Researcher: The target is a ketosteroid isomerase-related protein from Actinomycetes, possibly a single domain of it.

Target sequence: MRTPEETVRAVAAGVCRLMRGGLTDAEETAQLDALAACYAEETDVCHPFDPVGGTPLRSRAALREHFGAGGRPAGVERYDVVDDRVHLTPDPEVVVFEFRYAGVIDGRAFTLPCIFVVRVRDGEIVESRDYVDHLAGARAFGRLPALAAALTAAQPT

The starting design is a 64-residue minibinder: MSRRERMKRRLRREAEAHLAALVALGQDPADFQITVYDSGAAEVGVPNGVHAIPVAVVKDPNAR

Computed backbone of the complex, before any changes:
Amino acid sequence: MRTPEETVRAVAAGVCRLMRGGLTDAEETAQLDALAACYAEETDVCHPFDPVGGTPLRSRAALREHFGAGGRPAGVERYDVVDDRVHLTPDPEVVVFEFRYAGVIDGRAFTLPCIFVVRVRDGEIVESRDYVDHLAGARAFGRLPALAAALTAAQPT
Amino acid sequence: MSRRERMKRRLRREAEAHLAALVALGQDPADFQITVYDSGAAEVGVPNGVHAIPVAVVKDPNAR
């Protein structure tokens, strides 16, 4: 049974494998299944820095949909976890995973800071708050202007 | 067609309407993706790795 540290590191490593691409359809299916298996059947995951609030992900199936939804981005040459530290808390179920994604997209180096606050029970995530530097991420993928314009546009009510 | 399938089709159409409004304001649709969840939500998002940053969210009023 995975420890909380092993579990949160497996999530980030699995994301990097998806982002690097080069997987056959069967390998991608297995990676998505492995990522989803890091989460309990009933779980509670969100991204608190989403600017309009996002959809809470409350099941293993929802996490699998989430990891599978985006397709494989073009131009990723390297995508790694760096500067990773797991901070233990007085609650043995709860860890704070501080790390950065870093690599190269379209020949340009990037870094994307993240902090995940995660509750792990019986080797499975039952709660996670994934704090992601969305500005760094949007810049890395060349979408910062699109993000800014979309957030300032009038939305239907 | 099942009830869930009808719900997801409706939510997708609503999310597509949000994206169309962005395109009408000059945005490139290739900078966005639509995700429709079995739980009864759809999002227009800006891809950011495996997560898309939501800029619009539509929820089925009958979802839990």

Where does it sit?

Modeller: Against target helices bearing Met19, Glu65, Arg143 and Ala150, and a loop that includes Asp50 and Thr55. All structures and binding outcomes here are predicted by a model, not measured. Each mutant is compared with the parent, the best design so far. Substitutions are always in the binder, and the residues they contact are the target's.

Researcher: What happens with glutamate 43 to histidine and valine 50 to tryptophan?

Modeller: Predicted binding is unchanged, so the parent stays. His43 hydrogen-bonds to target Thr55 but loses the bond to its backbone. Trp50 keeps target Val15 and Met19 and trades Phe67 for Tyr79, Tyr101 and Leu112. Gains and losses may cancel.

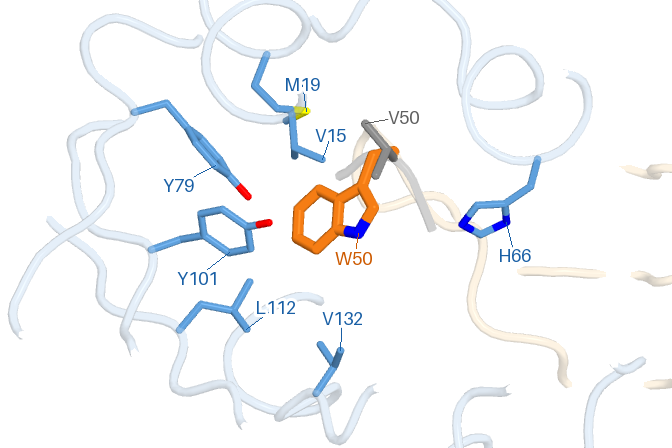
Valine 50 to tryptophan near target Met19, Tyr79 and Tyr101, with the old side chain gray, the new one orange and target residues blue. These views use one predicted model apiece and draw its polar contacts as dashes; only those that persist from model to model count as bonds in the text.

Researcher: And proline 54 to lysine with arginine 64 to asparagine?

Modeller: That mutant ranks lower. Lys54, in a strand, adds a salt bridge to target Asp50, while position 64 loses a marginal contact with Arg58. Proline's rigidity may be worth more than the charge pair.

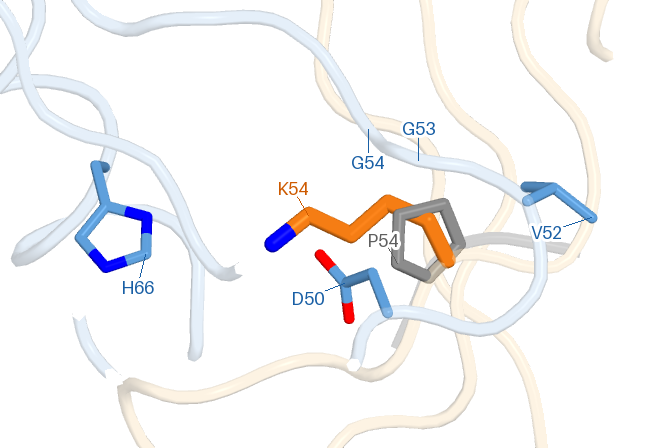
Proline 54 to lysine beside target Asp50 and Gly54.

Researcher: Leucine 25 to phenylalanine, plus aspartate 38 to tyrosine?

Modeller: Predicted binding is reduced. Helical Leu25 only grazes target Ala153, and phenylalanine finds no stable partner. In a loop, Tyr38 removes a negative charge near target Glu65 and hydrogen-bonds to Ser59. That looks favorable, so the contacts leave the decline unexplained.

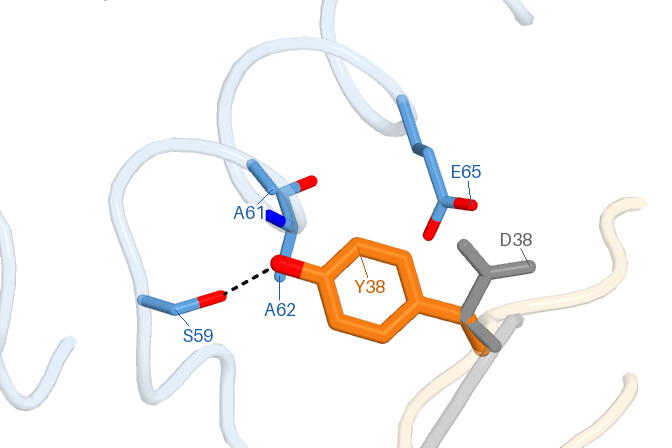
Aspartate 38 to tyrosine near target Ser59, Ala61 and Glu65.

Researcher: What about glutamate 43 to glutamine and glycine 49 to tyrosine?

Modeller: It comes out behind. Gln43 loses the hydrogen bonds to target Thr55. Tyr49 packs against target Met19, Pro73, Tyr79 and Phe141, far more than glycine does, but may strain its loop. Either substitution could be responsible.

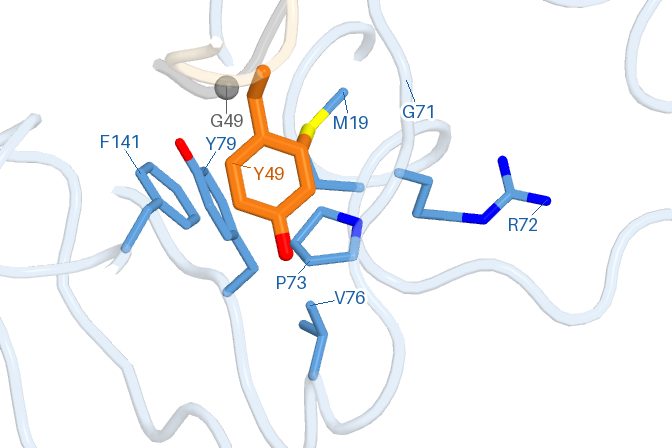
Glycine 49 to tyrosine among target Met19, Pro73, Tyr79 and Phe141.

Researcher: Glutamate 43 to aspartate, with valine 50 to alanine?

Modeller: The pair is predicted to destabilize the complex. The shorter Asp43 bonds to target Thr55 but no longer to its backbone. Ala50 keeps Met19 and loses Val15 and Phe67, probably underfilling that hydrophobic patch.

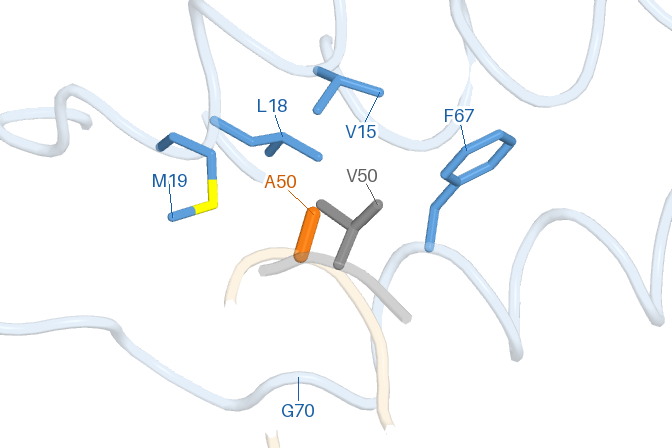
Valine 50 to alanine near target Val15, Met19 and Phe67.

Researcher: How do glutamine 33 to arginine and asparagine 48 to leucine fare?

Modeller: This mutant ranks higher and becomes the parent. Gln33 only skims the target, whereas the longer arginine reaches from its strand to hydrogen-bond with the Ala69 backbone and lie against Gly70. Leu48 extends the loop's contact from target Gly137 to Ala138, Phe141 and Arg143, a largely nonpolar surface that plausibly suits leucine. The credit cannot be divided.

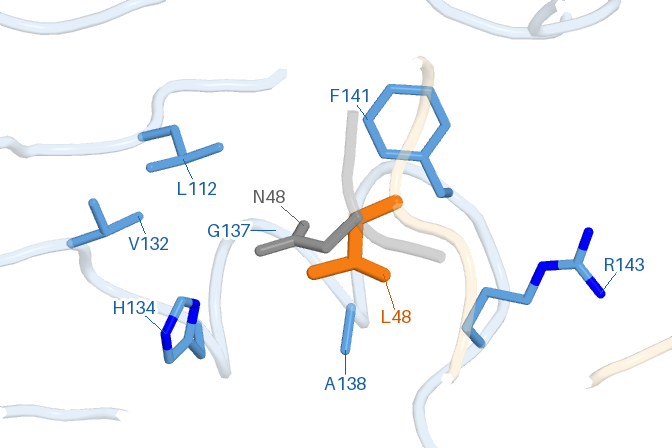
Asparagine 48 to leucine beside target Gly137, Ala138, Phe141 and Arg143.

Researcher: Serine 39 to lysine and glycine 49 to leucine?

Modeller: Predicted binding is sharply reduced. Lys39 loses serine's faint contact with target Thr55. Leu49 reaches target Tyr79, Tyr101 and Leu112, while binder Val50 loses Pro73. Both bulky replacements for Gly49 accompany a decline, suggesting that this loop needs glycine's conformational freedom.

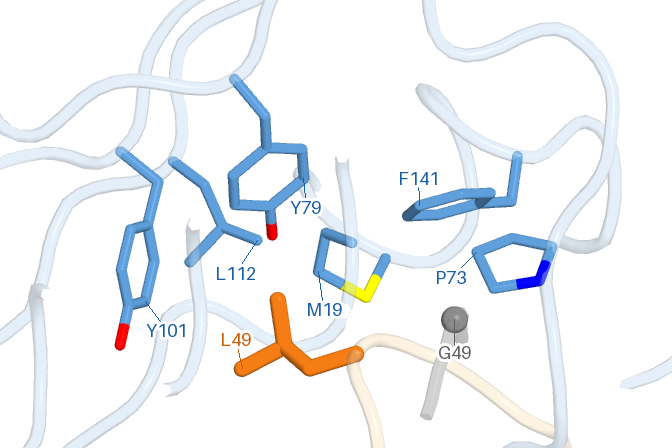
Glycine 49 to leucine near target Tyr79, Tyr101 and Leu112.

Researcher: What do glutamate 43 to proline and valine 55 to methionine do?

Modeller: The mutant ranks far lower, and its placement is too uncertain to read contacts from. In the parent, Glu43 bonds to target Thr55, and Val55 rests on Ala150 and Leu151. Proline lacks both a polar side chain and a backbone NH, so it may disrupt the strand, though methionine could contribute.

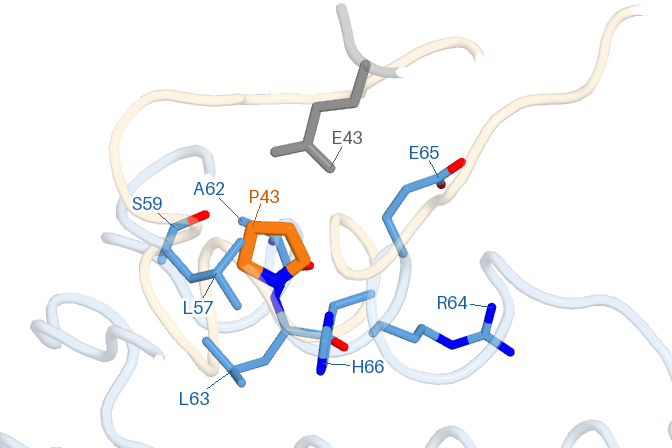
Glutamate 43 to proline, overlaid on the parent's pose, near target Leu57, Ala62, Glu65 and His66.

Researcher: Isoleucine 53 to valine together with proline 54 to lysine?

Modeller: It falls behind the parent. The smaller Val53 keeps isoleucine's target partners, Pro51, His134 and Leu147. Lys54 again forms a salt bridge with Asp50, but leaves Gly54. With both Lys54 mutants behind, proline looks preferable, although neither isolates it.

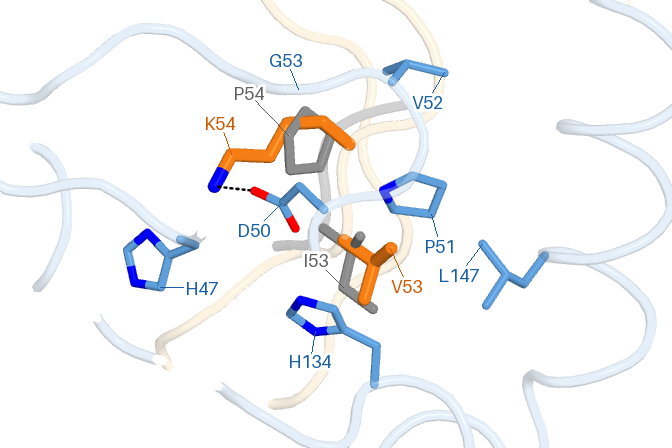
Isoleucine 53 to valine and proline 54 to lysine near target Asp50, Pro51, His134 and Leu147.

Researcher: And lysine 8 to arginine with proline 47 to aspartate?

Modeller: Predicted binding is improved, and both are carried into the new parent. Lys8, on the helix, has no lasting contact, while arginine forms a salt bridge with target Glu65. Asp47 keeps proline's backbone hydrogen bond to target Arg143 and exchanges packing on Gly70 for a bond to the Gly71 backbone. Binder Ala30 also gains a backbone bond to Arg143. These polar links may together explain the gain.

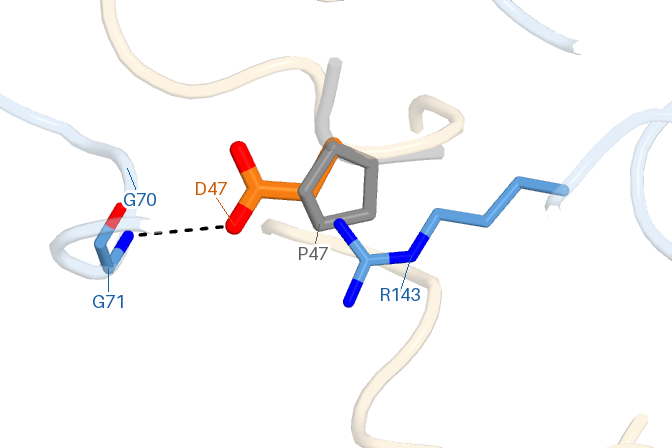
Proline 47 to aspartate near target Gly70, Gly71 and Arg143.

Researcher: Glutamate 43 to tyrosine and leucine 48 to serine?

Modeller: This one comes out far behind. Tyr43 adds packing on target Val52 and bonds to Thr55, but not to its backbone. Ser48 loses Gly137, keeping only Phe141. His43 loses that same backbone bond without a decline, so I suspect the small, polar serine contributes.

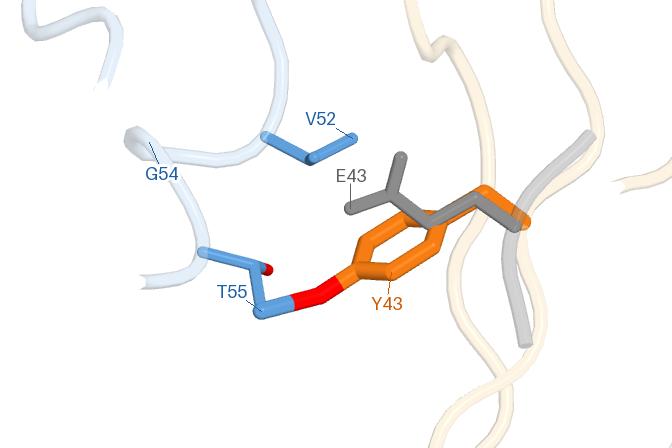
Glutamate 43 to tyrosine beside target Val52 and Thr55.

Researcher: What about aspartate 31 to glutamine and alanine 41 to serine?

Modeller: It ranks level with the parent, which stays. Gln31 still lies against target Arg143 and Ala146 but loses the salt bridge to Arg143. Ser41 turns a slight contact with Thr55 into a hydrogen bond. Either that compensates or the bridge matters little.

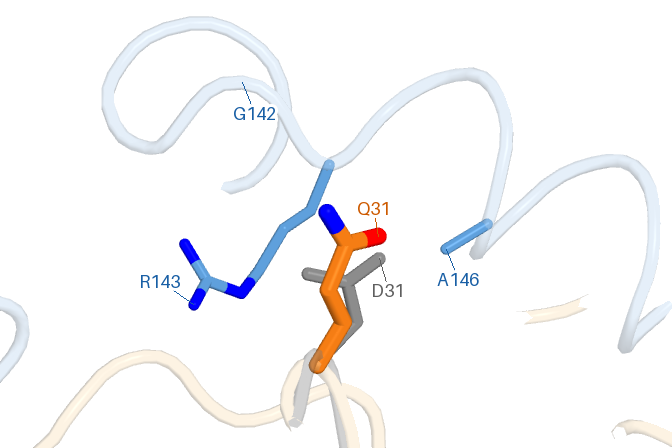
Aspartate 31 to glutamine beside target Arg143 and Ala146.

Researcher: Leucine 22 to serine, plus valine 57 to tyrosine?

Modeller: Together they are predicted to destabilize the complex. Ser22 gives up the helix's nonpolar contact with target Ala150. Tyr57 settles against Val52 and Thr55, which valine only brushes, but that apparently does not make up the difference.

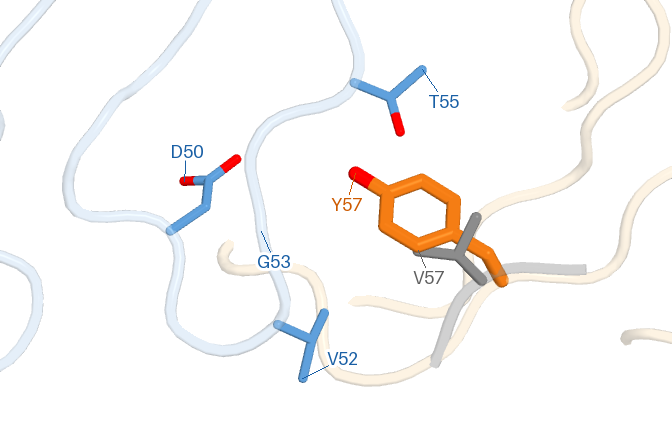
Valine 57 to tyrosine near target Val52 and Thr55.

Researcher: Isoleucine 53 to aspartate with valine 55 to leucine?

Modeller: Predicted binding drops steeply. Asp53 hydrogen-bonds to target His134 but loses Leu147, while Leu55 keeps valine's partners, Ala150 and Leu151. Putting a charge into these largely hydrophobic surroundings is probably costly.

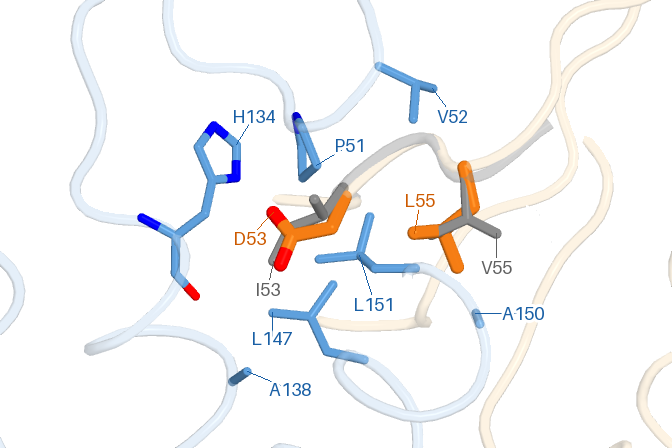
Isoleucine 53 to aspartate and valine 55 to leucine near target His134, Leu147, Ala150 and Leu151.

Researcher: And aspartate 31 to glutamate, also with valine 55 to leucine?

Modeller: It ranks lower. Glu31 keeps the charge, yet loses the salt bridge to target Arg143 and the contact with Ala146. Leu55 again meets Ala150 and Leu151. The Gln31 mutant holds level without that bridge, so leucine may be at fault, perhaps suiting the strand less well than beta-branched valine.

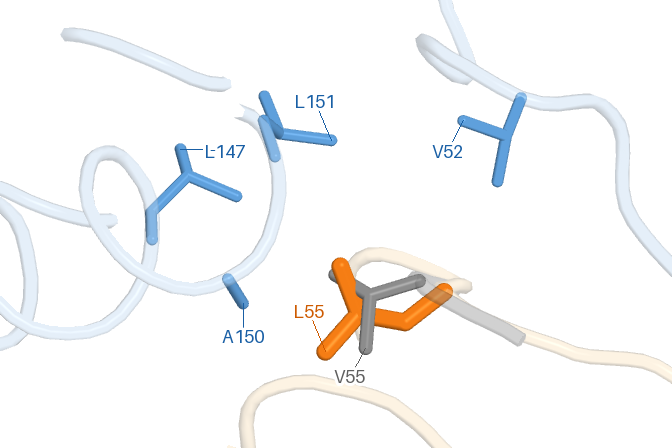
Valine 55 to leucine near target Leu147, Ala150 and Leu151.

Researcher: Arginine 8 to leucine and valine 55 to threonine?

Modeller: Predicted binding is about the same, and the parent is kept. Leu8 loses the salt bridge to target Glu65, which therefore seems dispensable here. Thr55 in the binder, shaped much like valine, preserves the contacts with target Ala150 and Leu151.

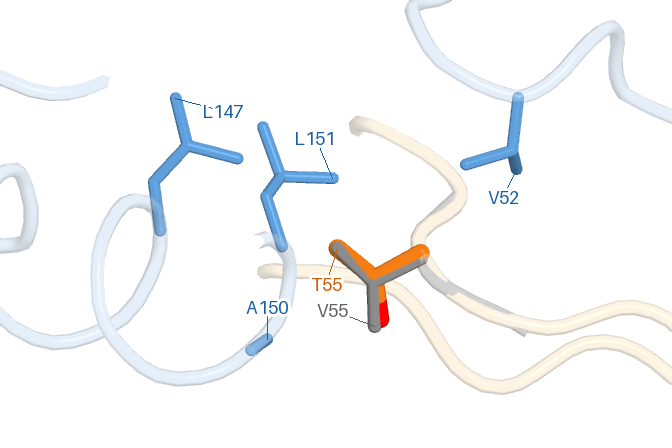
Valine 55 to threonine near target Ala150 and Leu151.

Researcher: Which design is best overall?

Modeller: The one combining lysine 8 to arginine, glutamine 33 to arginine, proline 47 to aspartate and asparagine 48 to leucine. It ranks far above the start, with a confidently predicted interface.

Final sequence: MSRRERMRRRLRREAEAHLAALVALGQDPADFRITVYDSGAAEVGVDLGVHAIPVAVVKDPNAR

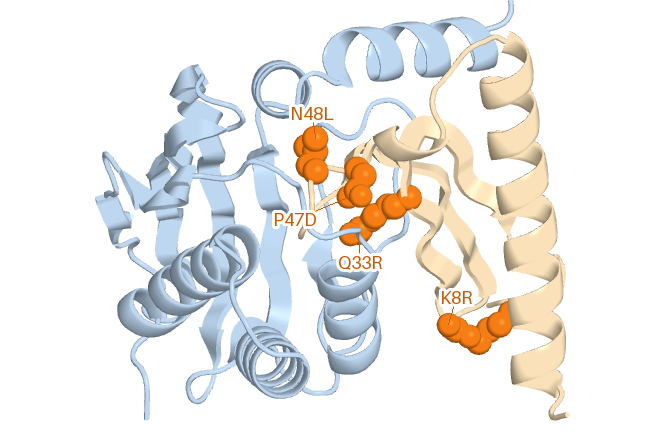
The final complex, with the target pale blue, the binder pale orange and side chains that differ from the start shown as orange spheres.

Researcher: So what does this target want from a binder?

Modeller: The predictions favor hydrophobic binder residues at the center: Leu48 against target Gly137 and Phe141, valine or something larger at 50 against Val15 and Met19, and Ile53 against Pro51 and Leu147. Binder Leu22 and a compact, beta-branched residue at 55 cover target Ala150.

Around these, they favor polar links from binder Arg33 to target His66, Asp47 to the Gly71 backbone, and Glu43 to Thr55, with histidine tolerated at 43 in one pairing. The salt bridges from binder positions 8 and 31 appear optional.

They disfavor replacing binder Gly49 with a bulky residue or Pro54 with lysine, and placing proline at 43, a negative charge at 53, longer side chains at 55, or small ones at 22, 48 and 50. Since substitutions come in pairs, each preference is an inference, and extra contacts alone do not guarantee better predicted binding.